This site on the DUF1349 domain-containing protein asks a binder to deal with mixed chemistry. Its loops present amide and hydroxyl groups, which give up their hydrogen bonds to water when covered, and among them lie nonpolar surfaces from a phenylalanine, a proline, a leucine and an isoleucine. The binder that has to fit this patchwork is a nanobody of 112 residues. Every structure described here, and every gain, loss or lack of change in binding, is computed rather than measured.

Target sequence: MPKDFYQAANSKEIIVNSRSLSWTSGNWSRDPVSLENNEGHLLVKAAEGSDWWRNTSYNFVHDDGHALLRSFDDGTAMEVTFRLNYTQNFDQCGIFVYADEENWTKASVEQSDGTPQLGAVVTINNSDWSTAPVSEWFGKLVTIRASRQGNALTIRAKSDGDFQMVRVAPLNENLLWQAGPYLCAPTGPNLIGEFTSWTIGDADSSLH

Starting nanobody: EVQLVESGGGLVQAGGSLRLSCVASGIDISNDQLAWYRQPPGNERDWVATIDGEIIYYADSVKGRFTVSRDNAKNTLYLQMNSLEPEDTATYYCWDQNNIIWGQGTLVTVSS

Co-folded model of the target and the binder:
Amino acid sequence: MPKDFYQAANSKEIIVNSRSLSWTSGNWSRDPVSLENNEGHLLVKAAEGSDWWRNTSYNFVHDDGHALLRSFDDGTAMEVTFRLNYTQNFDQCGIFVYADEENWTKASVEQSDGTPQLGAVVTINNSDWSTAPVSEWFGKLVTIRASRQGNALTIRAKSDGDFQMVRVAPLNENLLWQAGPYLCAPTGPNLIGEFTSWTIGDADSSLH
Amino acid sequence: EVQLVESGGGLVQAGGSLRLSCVASGIDISNDQLAWYRQPPGNERDWVATIDGEIIYYADSVKGRFTVSRDNAKNTLYLQMNSLEPEDTATYYCWDQNNIIWGQGTLVTVSS
Repeated sequence: MPKDFYQAANSKEIIVNSRSLSWTSGNWSRDPVSLENNEGHLLVKAAEGSDWWRNTSYNFVHDDGHALLRSFDDGTAMEVTFRLNYTQNFDQCGIFVYADEENWTKASVEQSDGTPQLGAVVTINNSDWSTAPVSEWFGKLVTIRASRQGNALTIRAKSDGDFQMVRVAPLNENLLWQAGPYLCAPTGPNLIGEFTSWTIGDADSSLH
Repeated sequence: EVQLVESGGGLVQAGGSLRLSCVASGIDISNDQLAWYRQPPGNERDWVATIDGEIIYYADSVKGRFTVSRDNAKNTLYLQMNSLEPEDTATYYCWDQNNIIWGQGTLVTVSS
């Protein structure tokens, strides 16, 4: 059995069919306070009090975060890269995956009392949140990848190293999904997100 | 006129120390997220340190050697640089995230 047959096939599928998206290729869920394209980097100022949350623990609904949304088809993966340079509590940048007010996922690095937290909120009627600290990522570029395949959404993230798994979440494949870069400033007026890359390509070839 | 003006740069031998100042005028920086960046000759601007109230972050390359601080009464951001190495040679800039403004920079040269 020639080993080259299996390795060659895997090598070809690793050559990723990925393309850059223009910052004009989507629609904002809520217009930012300000928006500046600085040599291909998008600088976005969030409105104070902006957030995405549904009920759990707090018994409130916030659906007024800033997300730059475009179609997100089955069998595709989207990546967003931003700089982790914000310090205010609950300030967050990442990727937002949205079908309707009861069905969405946000994945981000979110500040919590001076400790940046990588995580995801999965909302199916109510929000479900998990986090892990990534203080060593401060000052660096962070990439969050959302991969859609069938009934599953897979979230991975990286900074200087390799992608790590953040979340595997159910995704209702009968809904029309959108996704894109997002930010929220739940408690203060000063979040300016710096987004440096937005790409779309083929979904992950396997969960592993 | 809103501006940030850095000072305290100069020529220093390896192992030496310098203290940089960034004085703000036309704005009050006491509640702002502030940072130091540096641009080595022929290279891009690199992040050095961030301060926001009691929250402080340092780049790995300067951790333990540099200290960022502020004096709100003087409307001034500081960078104390100890155990300087030739690789610390750069133009140092202060940055105010809230107002989206850079200083003009101050040159630090560390000789071996």

Numbering runs sequentially along each chain and follows no antibody scheme. In the starting model, the nanobody's Q33, in CDR1, rests on target T87 and hydrogen-bonds to it and to the backbone at N85 and T87. In CDR2, D52 hydrogen-bonds to target T87 and Q88, T50 lies against target F138, and I55 meets target G114. Y57 of the same loop spans target T87 and F138, with hydrogen bonds to Q111 and the G114 backbone. Framework W47 covers target F138 and G139. In CDR3, Q97 bonds to the backbone of target I192, and I100 leans on that same residue. Each variant is built on the best design so far, called the template, and compared with it.

The predicted grip of the I100L variant on the target tightens. This CDR3 position sits against target I192 both before and after the mutation, so the contacts alone do not explain the gain. Leucine has the same size as isoleucine but branches farther from the backbone, which may let it settle more comfortably on this nonpolar spot. I100L is carried into the template.

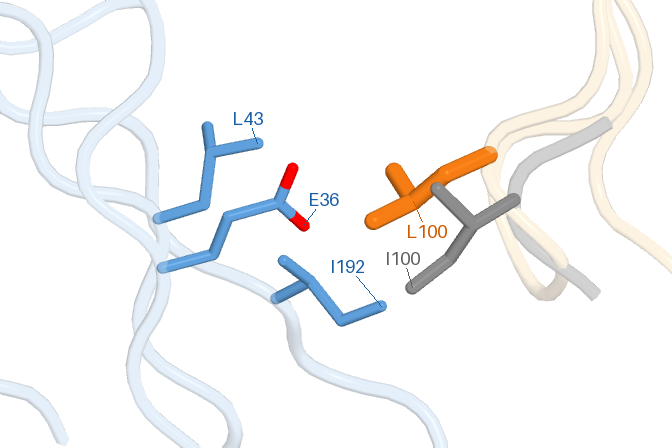
Close-up of I100L, with the old side chain in gray, the new one in orange, and target residues E36, L43 and I192 in blue. In every panel, a dashed line is a polar contact in that particular model; the discussion ignores those that don't recur across predictions.

Computed binding by the Q97E variant trails that of the template. In the current template, Q97 of CDR3 only grazes target N85 and I192, whereas glutamate forms a hydrogen bond to N85. A likely reading is that this bond does not repay the cost of drawing a charged group partly out of water. Q97 stays.

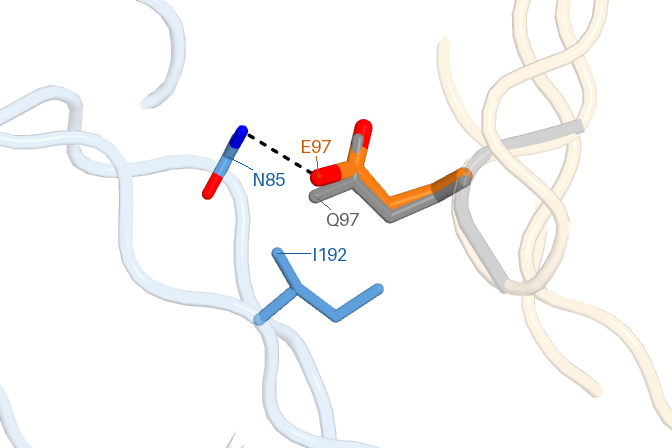
The Q97E mutation beside target N85 and I192.

The D52T variant, modelled with the target, appears to be a far weaker binder. The CDR2 aspartate lies against target T87 and hydrogen-bonds to T87 and Q88. With threonine, the nanobody cannot be placed reliably, so there are no new contacts to inspect. Threonine is polar too, but its shorter reach and lone hydroxyl probably cannot reproduce the bonding of a carboxylate. The template keeps D52.

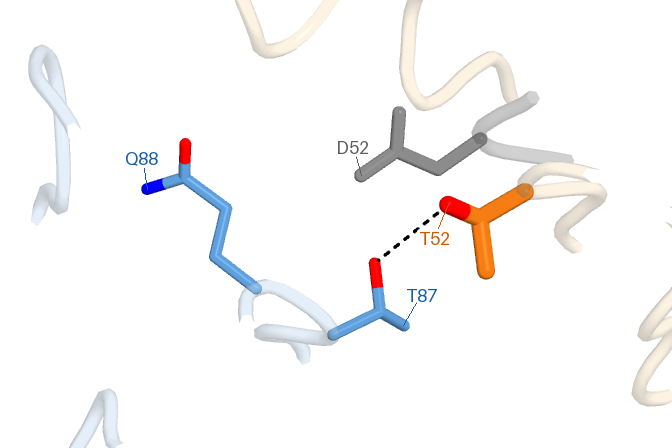
The D52T mutation with target T87 and Q88.

If we introduce T50M, we see much looser predicted binding. The compact CDR2 threonine fits against target F138, and its replacement leaves the complex without a trustworthy arrangement. Methionine is often a good partner for an aromatic ring, so the trouble may be a lack of room for its longer chain. T50 is retained.

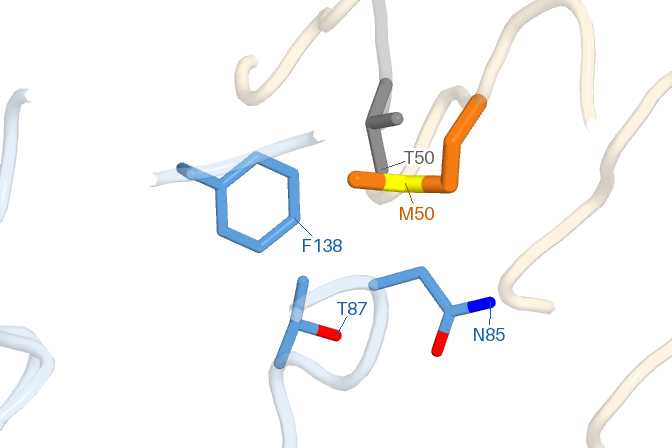
The T50M mutation near target N85, T87 and F138.

With Y57Q, the modelled grip on the target loosens sharply. The CDR2 tyrosine does double duty, contacting target T87 and F138 while hydrogen-bonding to Q111 and the backbone of G114. The glutamine variant yields no dependable model of the complex. An amide can still make hydrogen bonds, but it presumably lacks the reach and the broad, rigid face needed to join these parts of the site. Y57 remains.

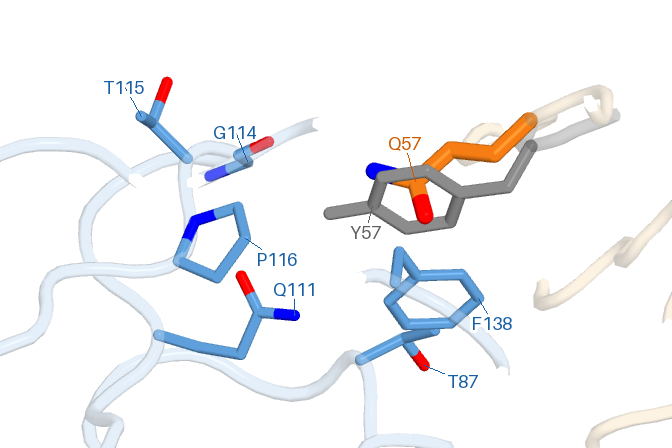
The Y57Q mutation among target T87, Q111, G114, T115, P116 and F138.

Predicted binding by the N98Y variant surpasses that of the template. In the template, this CDR3 asparagine touches target N190 and hydrogen-bonds to it. Tyrosine keeps the contact without the bond, and the nanobody's Q33 also loses its bond to the backbone of target T87. A gain despite these losses suggests that an aromatic surface against N190 is worth more than a polar pairing that water could supply equally well. The template now carries I100L+N98Y.

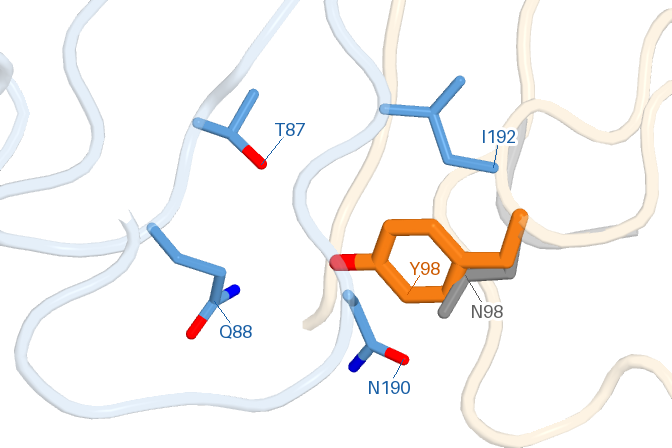
The N98Y mutation with target T87, Q88, N190 and I192.

In modelling, the I55T variant comes out as a much weaker binder. I55, in CDR2, rests on target T87 in this template, and with threonine there the position of the nanobody becomes uncertain. Threonine keeps the branch next to the backbone but is smaller and more polar, so branching alone does not seem to be enough. The mutation is dropped.

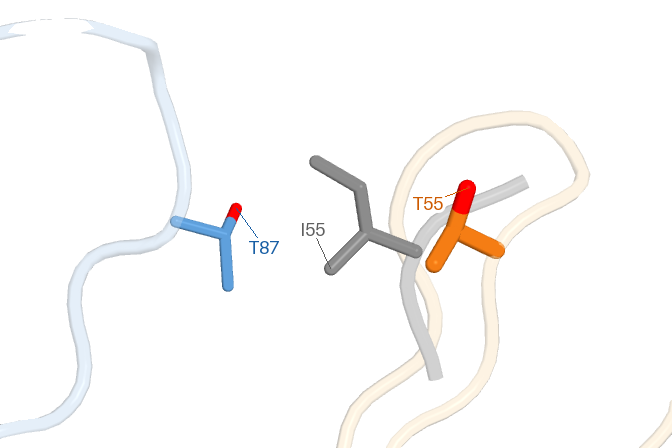
The I55T mutation next to target T87.

Introducing L100A gives far looser computed binding. Leucine lies firmly against target I192, while alanine scarcely reaches it. Elsewhere, the nanobody's Q33 regains its hydrogen bond to the backbone of target T87, and its Q97 gains one to target N85. These additions apparently cannot make up for the missing nonpolar contact, and L100 stays.

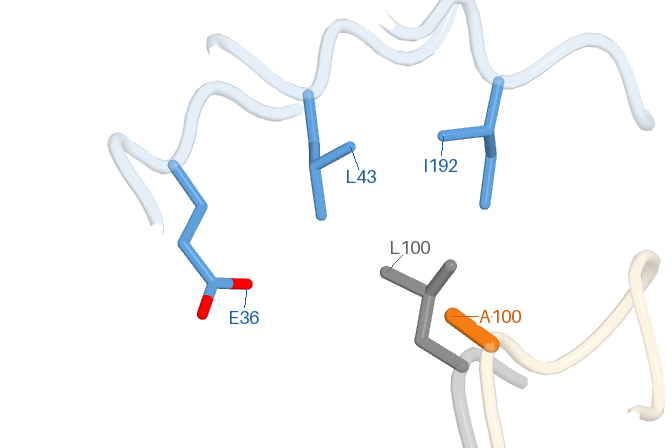
The L100A mutation with target E36, L43 and I192.

The grip of the I55A variant is predicted to slacken greatly. Cutting the side chain back to a methyl group removes most of the surface that met target T87, and no convincing bound arrangement emerges. Since alanine adds no polar group, this result and that of threonine together suggest that the bulk of isoleucine is part of its value. The template is unchanged.

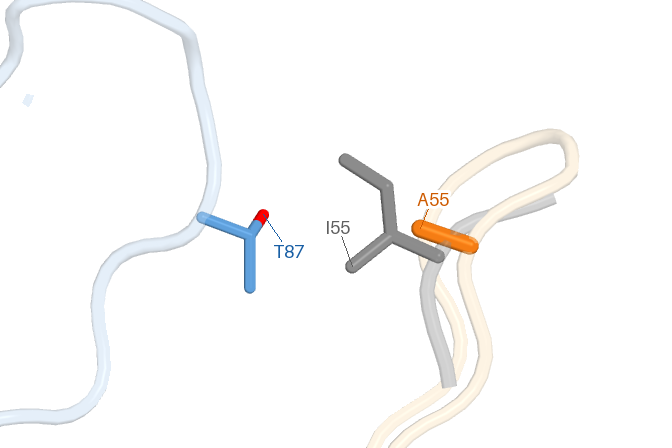
The I55A mutation beside target T87.

Modelled binding by the Y98P variant falls behind that of the template. Where tyrosine lies against target N190, proline only brushes N190 and I192, although the neighbouring Q97 of the nanobody picks up a hydrogen bond to the N190 backbone. Losing the aromatic face is a plausible cause, and proline may also constrain the shape of CDR3. The proline is not carried forward.

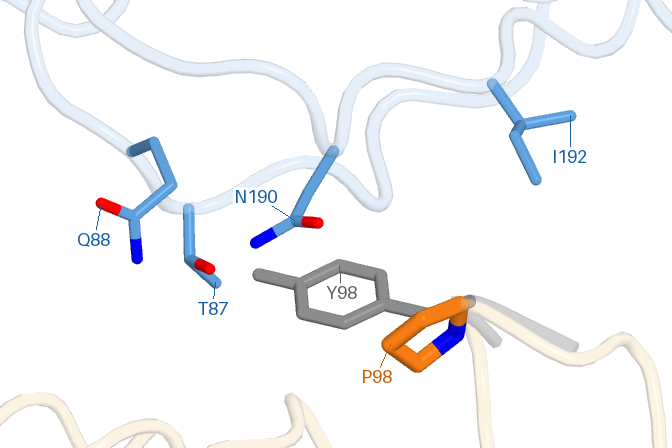
The Y98P mutation near target T87, Q88, N190 and I192.

The I55L variant, modelled in complex with the target, is seemingly a far weaker binder. Leucine contacts target G114 instead of T87, and its CDR2 neighbours are disturbed: D52 loses its hydrogen bond to target Q88, and Y57 loses its contact with target T87 and its bond to Q111. The nanobody's Q33 recovers its bond to the T87 backbone. Framework D60 gains a salt bridge to target K140, but also comes close to the like charge of target D160. Leucine matches isoleucine in size and nonpolar character, so the exact shape at position 55 probably helps to seat the whole loop. I55 is kept.

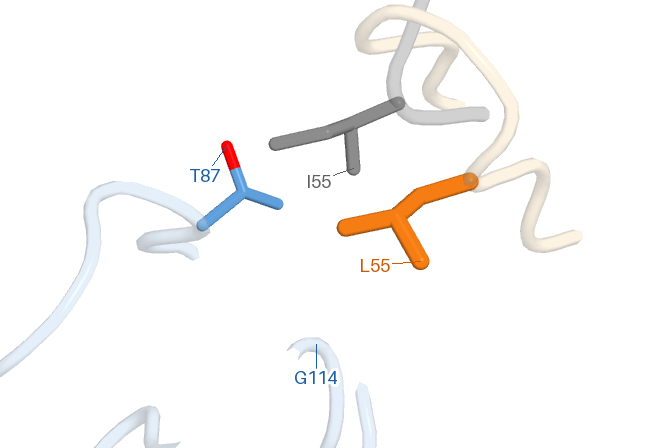
The I55L mutation with target T87 and G114.

If we introduce L100Y, predicted binding holds about steady. The tyrosine preserves the contact with target I192 and extends to target L43, while the nanobody's I55 comes away from target T87. The wider contact in CDR3 may be offset by that loss in CDR2. With no clear advantage for tyrosine, the template keeps leucine.

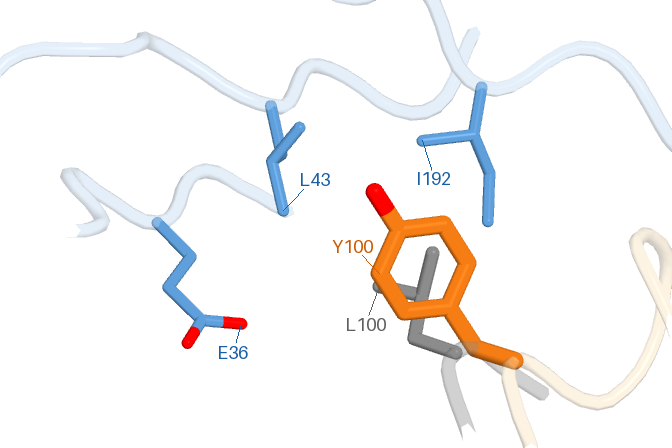
The L100Y mutation alongside target E36, L43 and I192.

The computed grip of the Y98W variant grows firmer. Tryptophan still lies against target N190, as tyrosine does, and also reaches target Q88, a hydrogen-bonding partner of the nanobody's D52. Side-chain amides are flat and can sit well against aromatic rings, so the larger indole probably helps by spanning these loop residues. The template becomes I100L+N98W relative to the start.

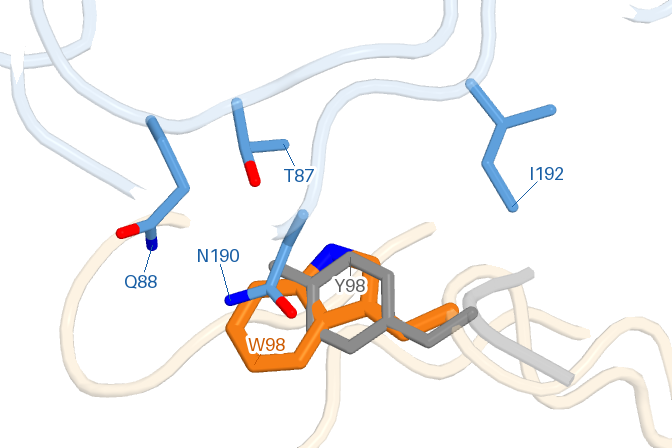
The Y98W mutation with target T87, Q88, N190 and I192.

Binding by the L100K variant is expected to fall far short of the template's. The leucine that covers target I192 gives way to a flexible, charged side chain, and the model no longer settles on a reliable docking. Lysine has a hydrocarbon stem, but its charged tip is likely to be costly beside a nonpolar patch. L100 is retained.

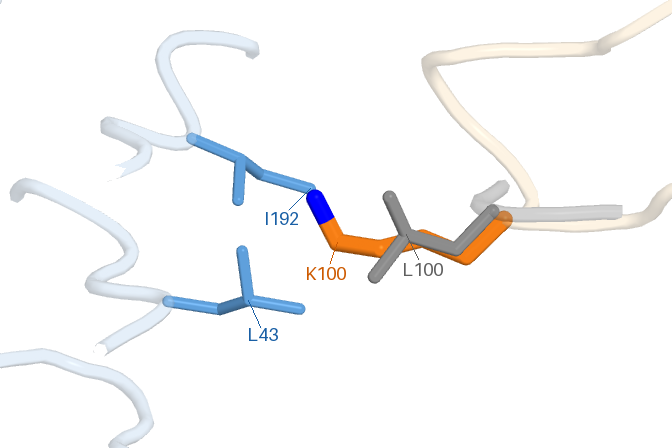
The L100K variant laid onto the template's pose, with target L43 and I192.

The L100Y variant, now modelled on the template that carries W98, looks to be a far weaker binder. Tyrosine again touches target L43 in addition to I192, so its contacts do not show why a mutation that is neutral alongside Y98 does so poorly here. One possibility is that CDR3 cannot comfortably hold this ring so close to the larger tryptophan. The template stays as it is.

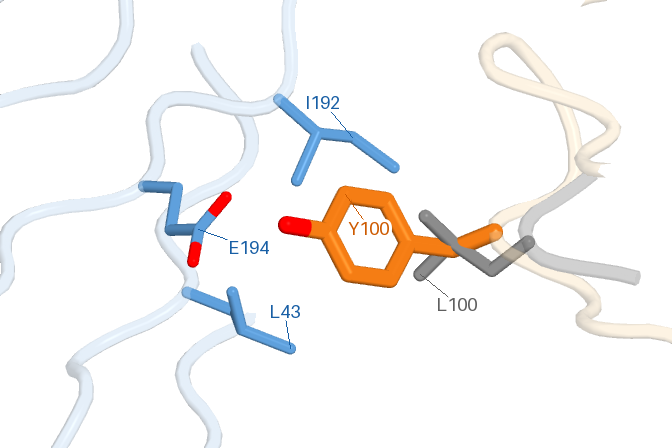
The L100Y mutation with target L43, I192 and E194.

Introducing D52L leads to much looser predicted binding. Aspartate hydrogen-bonds to target T87 and Q88, whereas leucine makes only glancing contact with them. Leucine has a similar branched outline but no polar atoms in its side chain, which supports the inference from D52T that this position depends on the bonds of the carboxylate. D52 stays.

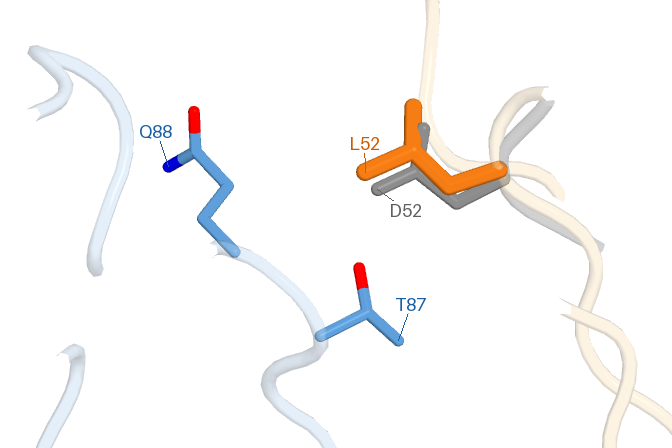
The D52L mutation beside target T87 and Q88.

The best design overall is I100L+N98W. It is predicted to bind far better than the starting nanobody, and its interface is modelled with confidence.

Final sequence: EVQLVESGGGLVQAGGSLRLSCVASGIDISNDQLAWYRQPPGNERDWVATIDGEIIYYADSVKGRFTVSRDNAKNTLYLQMNSLEPEDTATYYCWDQWNLIWGQGTLVTVSS

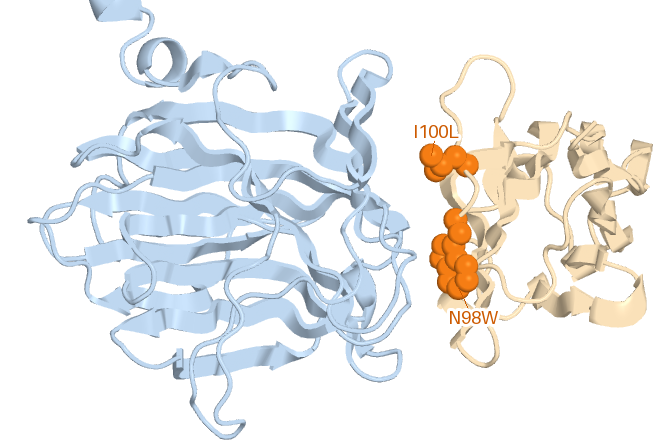
The whole final complex, with the target in pale blue, the nanobody in pale orange, and the changed side chains W98 and L100 as orange spheres.

The predictions favor a binder that preserves a close CDR2 fit around target T87, Q88 and F138. That means aspartate at 52 to hydrogen-bond with T87 and Q88, a compact threonine at 50 against F138, and isoleucine at 55 against T87 and G114. It also means tyrosine at 57, which in the final model touches target T87, P116 and F138 and bonds to Q111 and the G114 backbone. Every replacement tried at these positions brings a large predicted loss, even leucine for isoleucine. Around them, the nanobody's Q33 bonds to target T87 and the N85 backbone, its W47 covers F138 and G139, and its D60 forms a salt bridge with K140, though no mutation tests how much these contribute.

In CDR3, the predictions favor a broad aromatic side chain at 98, with tryptophan across target Q88 and N190 the best of those tried, and leucine at 100 on target I192. They argue against glutamate at 97, proline at 98, and alanine or lysine at 100, and against tyrosine at 100 once W98 is present. A new hydrogen bond is not enough reason to accept a mutation here, since several variants gain one and still lose predicted affinity. The modelled gains come from well-fitted aromatic and aliphatic surface in CDR3, with the CDR2 side chains left as they are.